The starting design, a 125-residue nanobody, sat with its CDR3 alongside the C-terminal strand of its target, a bacterial DUF7768 domain-containing protein. All structures and binding effects here were computed, not measured.

Target: MSVWHRGGAAGFIPAARKENKLAYICSPYRGNAYKRIRNIAYARHITRVALELGYTPIATHLYLPQILNDDIPAQRRRGLKAGKDILNTCGTIIIGAKYGISEGMASEIEAATGKDTIIII

Starting design: EVQLVESGGGLVQPGGSLRLSCAASGFTDDNYVIAWFRQAPGKEREGVSGILVAGGLTYYADSVKGRFTISSDNAKNTVYLQMNSLRPEDTAVYYCARDAGTIVRAGNSRSYAYWGKGTLVTVSS

Predicted complex (target, then binder):
Amino acid sequence: MSVWHRGGAAGFIPAARKENKLAYICSPYRGNAYKRIRNIAYARHITRVALELGYTPIATHLYLPQILNDDIPAQRRRGLKAGKDILNTCGTIIIGAKYGISEGMASEIEAATGKDTIIII
Amino acid sequence: EVQLVESGGGLVQPGGSLRLSCAASGFTDDNYVIAWFRQAPGKEREGVSGILVAGGLTYYADSVKGRFTISSDNAKNTVYLQMNSLRPEDTAVYYCARDAGTIVRAGNSRSYAYWGKGTLVTVSS
């Protein structure tokens, strides 16, 4: 079901709609087979929490690695660029810190300077 | 019992520097967020900076980026805010705060359950 409204000057203006609700999900991905399964489950958990908080989450590491092989350098670079482009459109970064801050996460967090930041411990 | 004690406030001229300290005690957790907030007279309290003590993740308000640096000394359970290039608009009571649990919204005072009593910083000629 799609719920959207068009209004004139006095149209629909909910307070929550004035803010950019896109939230980039920053959590670990890489590791051995065990860590990858754990990290995917954690990313799904963080994404659910973001939905419950009223954000529209974007977790690129939940889908881009299904399309690009992260073990091939050129494909990893392309995936990282795509993630950064999406991050740049988000008003919020949500950082899942339970398993630490990886080098890739640190790079994303640096690129997110100025955005609203949520840390999930 | 959880306590946060700020120190290091004072009077400083524009362009000067101060280092604030937040000594934390009574915490048993290995990982938590400590943040600095400030409140100028007649203004709402605003977030300044924060740090996730294990992992070194930091954040800064736009108004202080490049001038303020947050750091932690985990052996002393102390978080520092180095404030450089101070301006009159930095005048405020500065509070340190510790997260309320699993979710921390940077700059949102409602994410924090434990608060110090504050230390006054005055930047004036």

With each chain numbered sequentially, the binder's Thr102, Val104 and Ala106 made backbone hydrogen bonds to target Ile121, Ile119 and Thr117, respectively. Between them, binder Ile103 rested against target Leu53, while Arg105 lay on target Ile118 and hydrogen-bonded to target Tyr55. Binder Asp99 touched target Ile121, and Leu57 of CDR2 nestled among target Ile95, Ile109 and Ile119.

The first trial put leucine in place of the binder's Thr102, glutamine in place of Ile103, methionine in place of Arg105 and tyrosine in place of Ala106. Per the model, this probably impaired recognition. No reliable pose emerged, so the cause remained unclear.

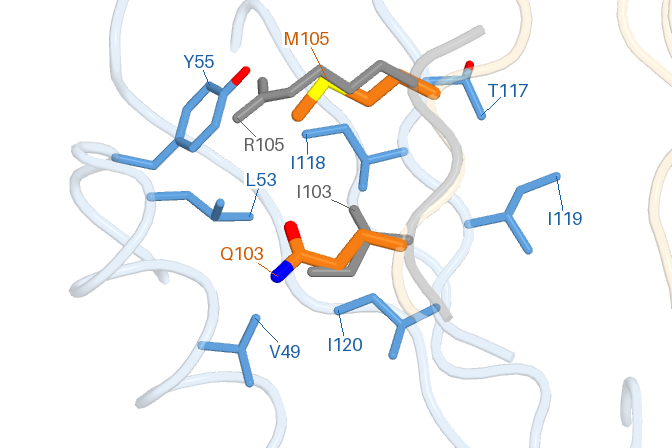
Methionine for Arg105 and glutamine for Ile103, overlaid on the earlier pose near target Leu53, Tyr55 and Ile118, with old side chains gray, new ones orange and target residues blue. Here and below, any dashes link polar atoms that lie close in one sampled model; the text counts only contacts that most of the models share.

The second trial put serine in place of Gly101, proline in place of Ile103, methionine in place of Val104 and glycine in place of Ala106. The combination was predicted to reduce affinity, and the binder could not be placed with confidence. Proline and glycine both favor strands poorly and may have undermined the backbone pairing.

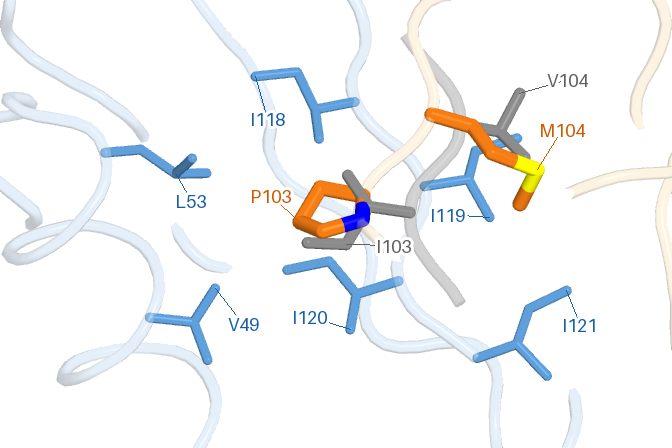
Proline for Ile103 and methionine for Val104, near target Leu53 and Ile119.

With leucine in place of Asn31, Ile103 and Ala106, and phenylalanine in place of Arg105, the third trial showed greatly reduced predicted binding. There was no trustworthy pose to interpret, but simply adding hydrophobic bulk had not helped.

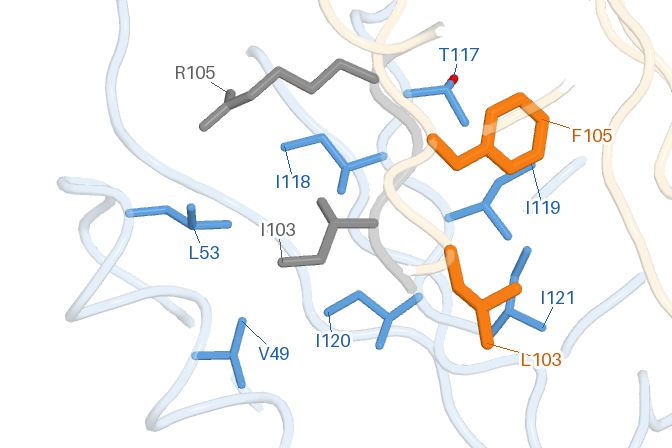
Phenylalanine for Arg105 and leucine for Ile103, overlaid on the earlier pose near target Leu53 and Ile118.

The fourth trial, valine in place of Ala106, amounted to a large predicted improvement. Valine kept the backbone bond and packing with target Thr117 and also reached target Ile119. Its branched side chain suits a strand and probably covered nonpolar surface that alanine's methyl left open. This became the working design.

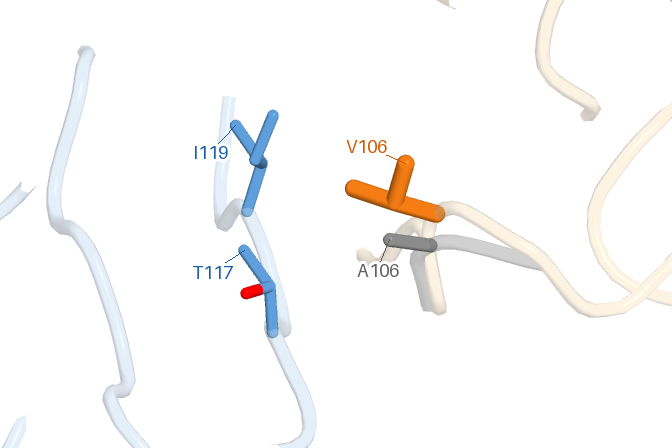
Valine for Ala106, beside target Thr117 and Ile119.

The fifth trial put asparagine in place of Asp99, serine in place of Thr102, tyrosine in place of Arg105 and leucine in place of Arg110. Next to the working design, it was predicted to bind far better, and all four mutations were carried forward. Tyr105 stayed on target Ile118 without arginine's hydrogen bond to target Tyr55. Ser102 kept the backbone bond to target Ile121, which binder Leu52 now touched too. Position 99 still only grazed the target, and 110 made no lasting contact. Shedding charges beside a nonpolar surface may have helped, though no single mutation could be credited.

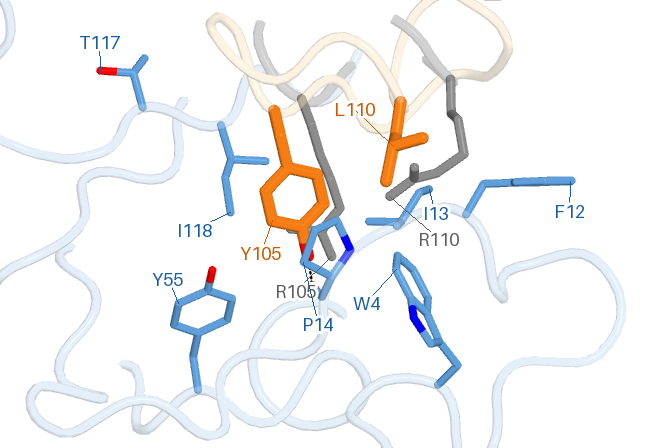
Tyrosine for Arg105 and leucine for Arg110, with target Phe12, Tyr55 and Ile118.

The sixth trial put isoleucine in place of Asn31, aspartate in place of Leu52, valine in place of Leu57 and methionine in place of Asn99. There was reason to expect much weaker binding, and no dependable pose was found. Both leucines had lain against target isoleucines, so charging one and shortening the other were plausible costs.

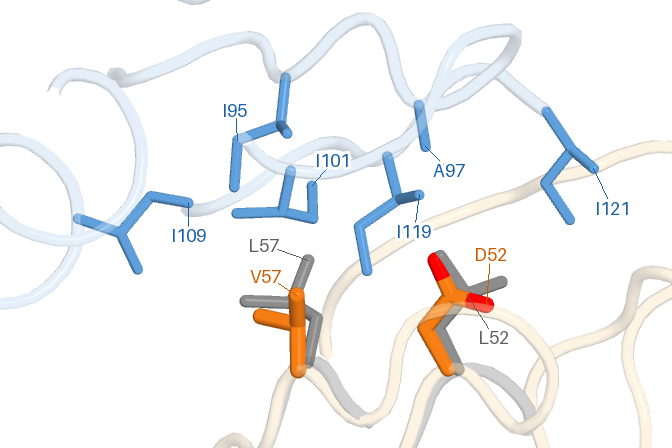
Valine for Leu57 and aspartate for Leu52, overlaid on the earlier pose near target Ile95, Ile109 and Ile121.

The seventh trial put proline in place of Leu57, arginine in place of Tyr105, glutamate in place of Val106 and tryptophan in place of Leu110. Per the model, recognition was probably severely impaired. Arg105 regained the bond to target Tyr55, and Trp110 found target Phe12 and Pro14. However, Pro57 lost leucine's contact with target Ile119, and Glu106 brought a charge against that same isoleucine, which may have outweighed the additions.

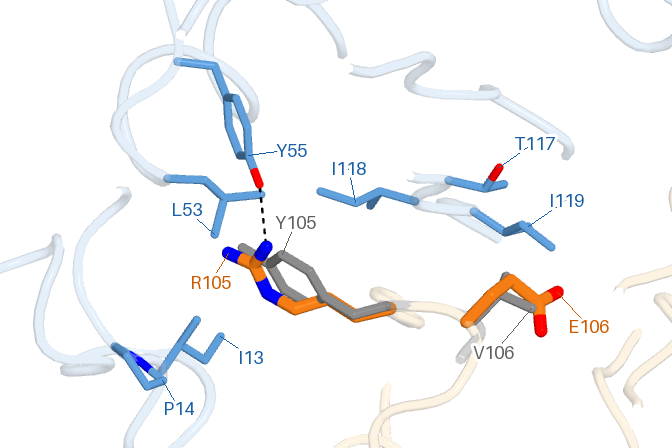
Arginine for Tyr105 and glutamate for Val106, near target Tyr55, Thr117 and Ile119.

The eighth trial put serine in place of Tyr59, phenylalanine in place of Val104, valine in place of Asn108 and tyrosine in place of Leu110. For the modelled complex, this was a strongly affinity-reducing change. Phe104 kept its backbone bond and pressed on target Ile119 and Ile121, but the binder shifted, picking up target Met1, Trp4 and Phe12. Binder Leu57 lost target Ile95, and binder Ile103 lost target Leu53. The ring may have been too bulky for the original seating.

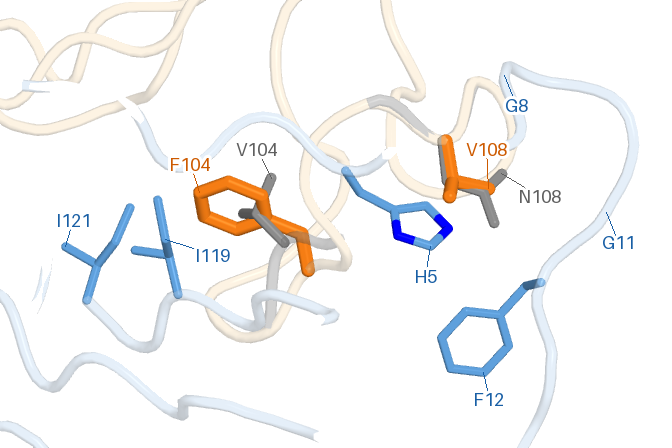
Phenylalanine for Val104 and valine for Asn108, near target Phe12, Ile119 and Ile121, with the old binder overlaid on the new pose.

With valine in place of Asn31, phenylalanine in place of Leu52, methionine in place of Ile103 and valine in place of Tyr105, the ninth trial showed sharply reduced computed binding. Phe52 and Met103 broadened their contacts, but Val105 only brushed target Ile118, where tyrosine had packed, and binder Leu57 lost target Ile119. Those losses along the strand perhaps mattered more.

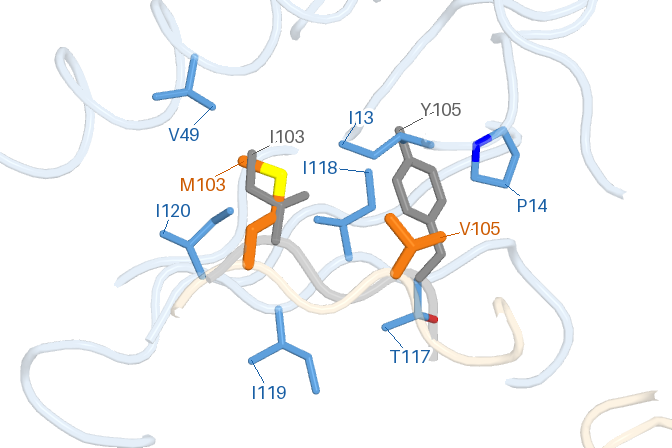
Methionine for Ile103 and valine for Tyr105, near target Ile118 and Ile120.

The tenth trial, leucine in place of Tyr105, was a predicted setback. Leucine still lay on target Ile118, but the pose moved. Hydrophobicity alone was apparently insufficient here, and tyrosine's flat ring or polar tip may have fitted better.

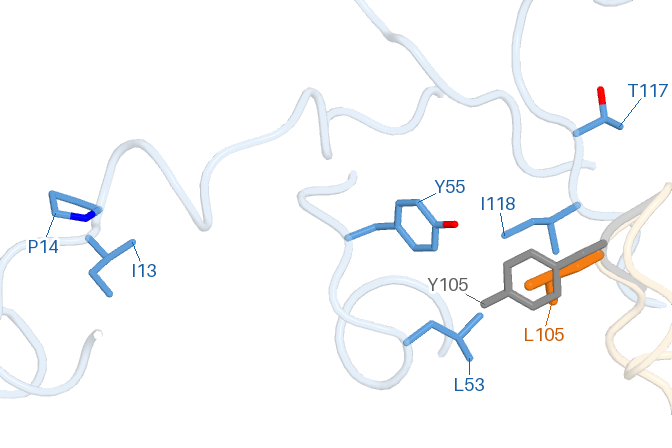
Leucine for Tyr105, near target Tyr55 and Ile118.

The eleventh trial put glutamate in place of Ser102, arginine in place of both Tyr105 and Leu110, and alanine in place of Val106. Compared with the working design, it was predicted to bind worse. The backbone bonds survived and Arg105 still met target Ile118, but Ala106 lost valine's packing on target Thr117 and Ile119, consistent with the fourth trial.

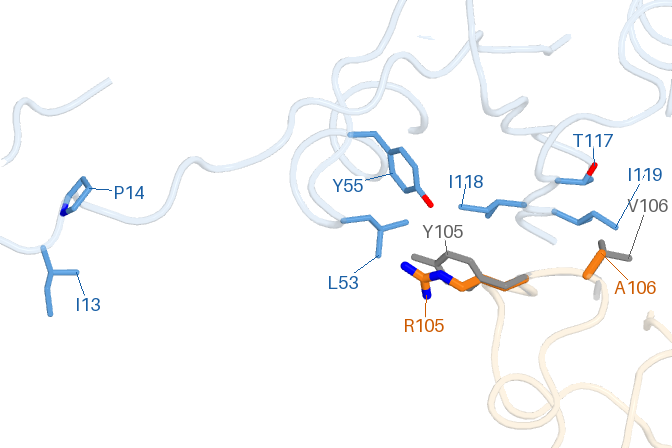
Arginine for Tyr105 and alanine for Val106, beside target Thr117, Ile118 and Ile119.

In the twelfth trial, proline in place of Ser109 was expected to make binding neither appreciably stronger nor weaker. Neither residue held a contact with the target, and the mutation was not kept.

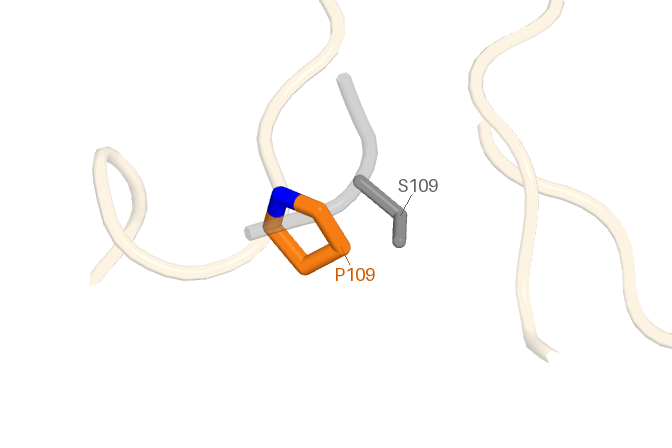
Proline for Ser109, with no target residue near enough to draw.

The thirteenth trial put isoleucine in place of Asn31, tryptophan in place of Leu52, and phenylalanine in place of both Val104 and Asn108. According to the model, recognition probably suffered badly. Asn31 and Leu52 had touched target Ile121, and Val104 had paired with target Ile119. Large rings could have crowded that region, but without a credible pose this remained a guess.

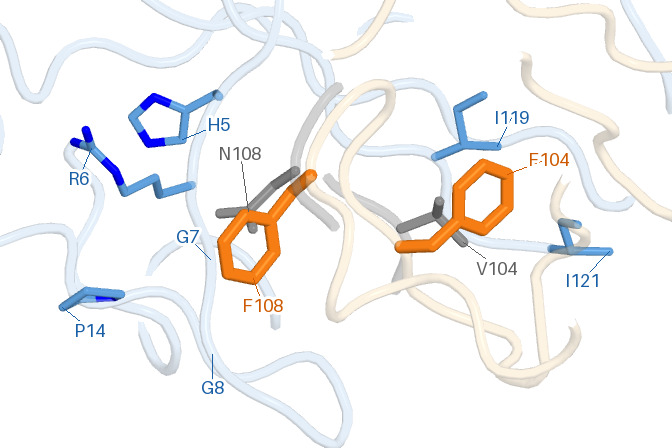
Phenylalanine for both Val104 and Asn108, with target His5, Pro14, Ile119 and Ile121.

The fourteenth trial put proline in place of Val33, isoleucine in place of both Leu57 and Val104, and phenylalanine in place of Ser102. In the computed complex, this greatly reduced affinity. Phe102 and Ile104 kept their backbone bonds and added packing, but the pose shifted, and Ile57 lacked leucine's contacts with target Ile95 and Ile119. Shape, as well as hydrophobicity, may have counted at 57.

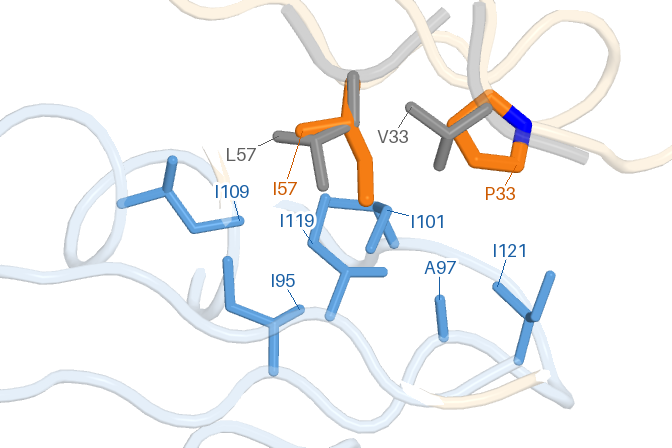
Isoleucine for Leu57 and proline for Val33, near target Ile95, Ile109 and Ile119.

With glycine in place of Ala113, the fifteenth trial showed essentially unchanged predicted binding. This position had no persistent target contact before or after, and alanine stayed.

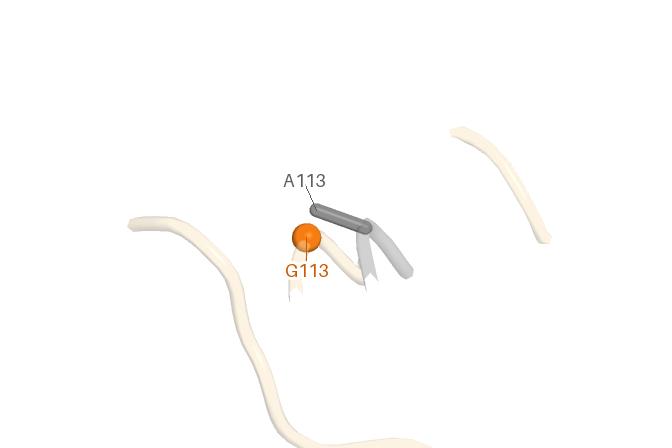
Glycine for Ala113, with no target residue close enough to show.

The sixteenth trial put tyrosine in place of Val33, valine in place of Ser102, asparagine in place of Tyr105 and isoleucine in place of Leu110. In sum, the change was predicted to be neutral, and it was not adopted. Val102 kept the backbone bond, Asn105 still lay on target Ile118, and Tyr33 packed against target Ile119, which Val33 had only skimmed. A ring at 105 was thus dispensable in this company, though gains and losses may have cancelled.

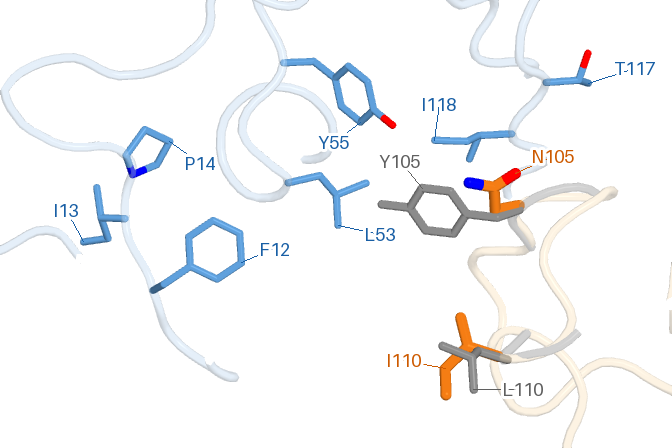
Asparagine for Tyr105 and isoleucine for Leu110, with target Phe12, Tyr55 and Ile118.

The seventeenth trial, threonine in place of the binder's Gly55, was predicted to bind about as well as the working design. Unlike glycine, threonine reached target Ile101. Binder Tyr59, Lys65 and Tyr105 also gained contacts with target Ile119, Thr113 and Tyr55, respectively. These additions brought no evident benefit, and the working design stood.

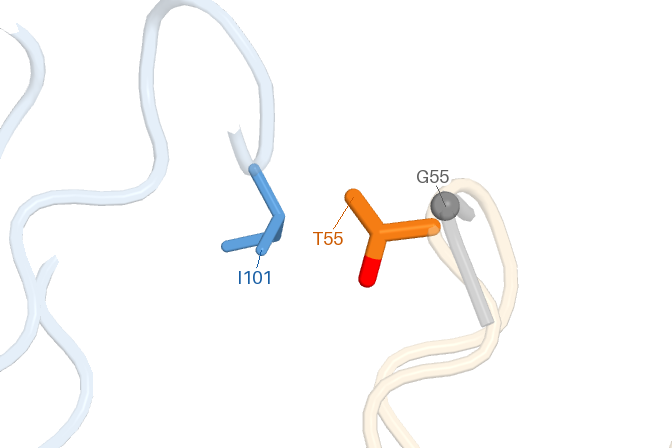
Threonine for Gly55, beside target Ile101.

The eighteenth trial put asparagine in place of Ala54, threonine in place of Gly55, phenylalanine in place of Gly107 and proline in place of Ser109. There was reason to expect stronger binding, and all four were kept. Thr55 grazed target Ile101, while the other three, like their predecessors, made no lasting contact. Elsewhere, binder Tyr59 settled on target Ile119, and framework Asp62 hydrogen-bonded to the backbone of target Gly114. Thr55 and Pro109 had each been neutral alone, so the other mutations or the combination may have adjusted the loops, but the contacts did not settle it.

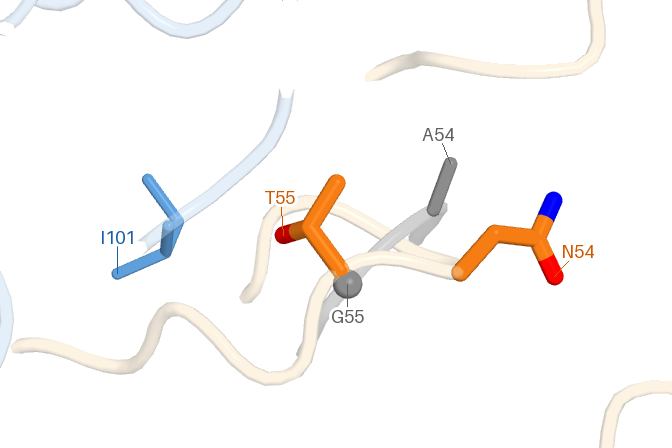
Threonine for Gly55 and asparagine for Ala54, near target Ile101.

That variant was the best overall, with a confidently modelled interface and far better predicted binding than the start. It carried the new residues Asn54, Thr55, Asn99, Ser102, Tyr105, Val106, Phe107, Pro109 and Leu110.

Final design: EVQLVESGGGLVQPGGSLRLSCAASGFTDDNYVIAWFRQAPGKEREGVSGILVNTGLTYYADSVKGRFTISSDNAKNTVYLQMNSLRPEDTAVYYCARNAGSIVYVFNPLSYAYWGKGTLVTVSS

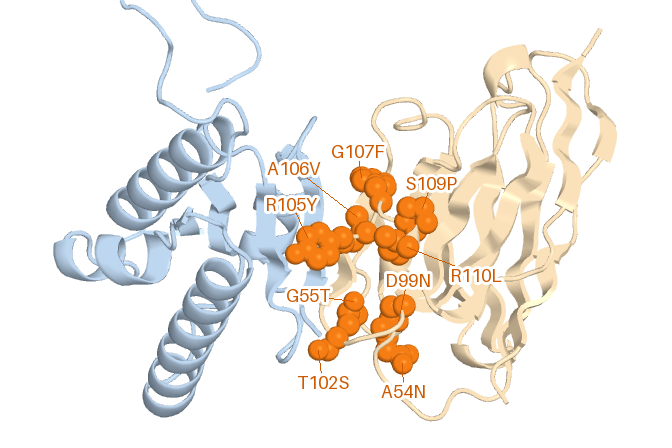
The whole final complex, with the target pale blue, the binder pale orange and side chains that differ from the start as orange spheres.

The predictions favored a binder whose positions 102, 104 and 106 paired through the backbone with target Ile121, Ile119 and Thr117, surrounded by closely fitting nonpolar side chains. The clearest preferences were valine over alanine at 106, reaching target Ile119, and tyrosine over leucine at 105, against target Ile118 and Tyr55. Grouped mutations suggested, less firmly, a small residue at 102, isoleucine at 103 against target Leu53, and valine at 104. In CDR2, they supported leucine at 52 against target Ile121 and leucine at 57 among target Ile95, Ile101, Ile109 and Ile119, with binder Tyr59 and Asp62 extending the interface.

The predictions disfavored combinations that put charge against those isoleucines, proline within the paired segment or large rings at 52, 102 or 104, as well as those that replaced Leu57. Extra contacts with the target's N-terminal region did not make up for disturbed packing around its C-terminal strand.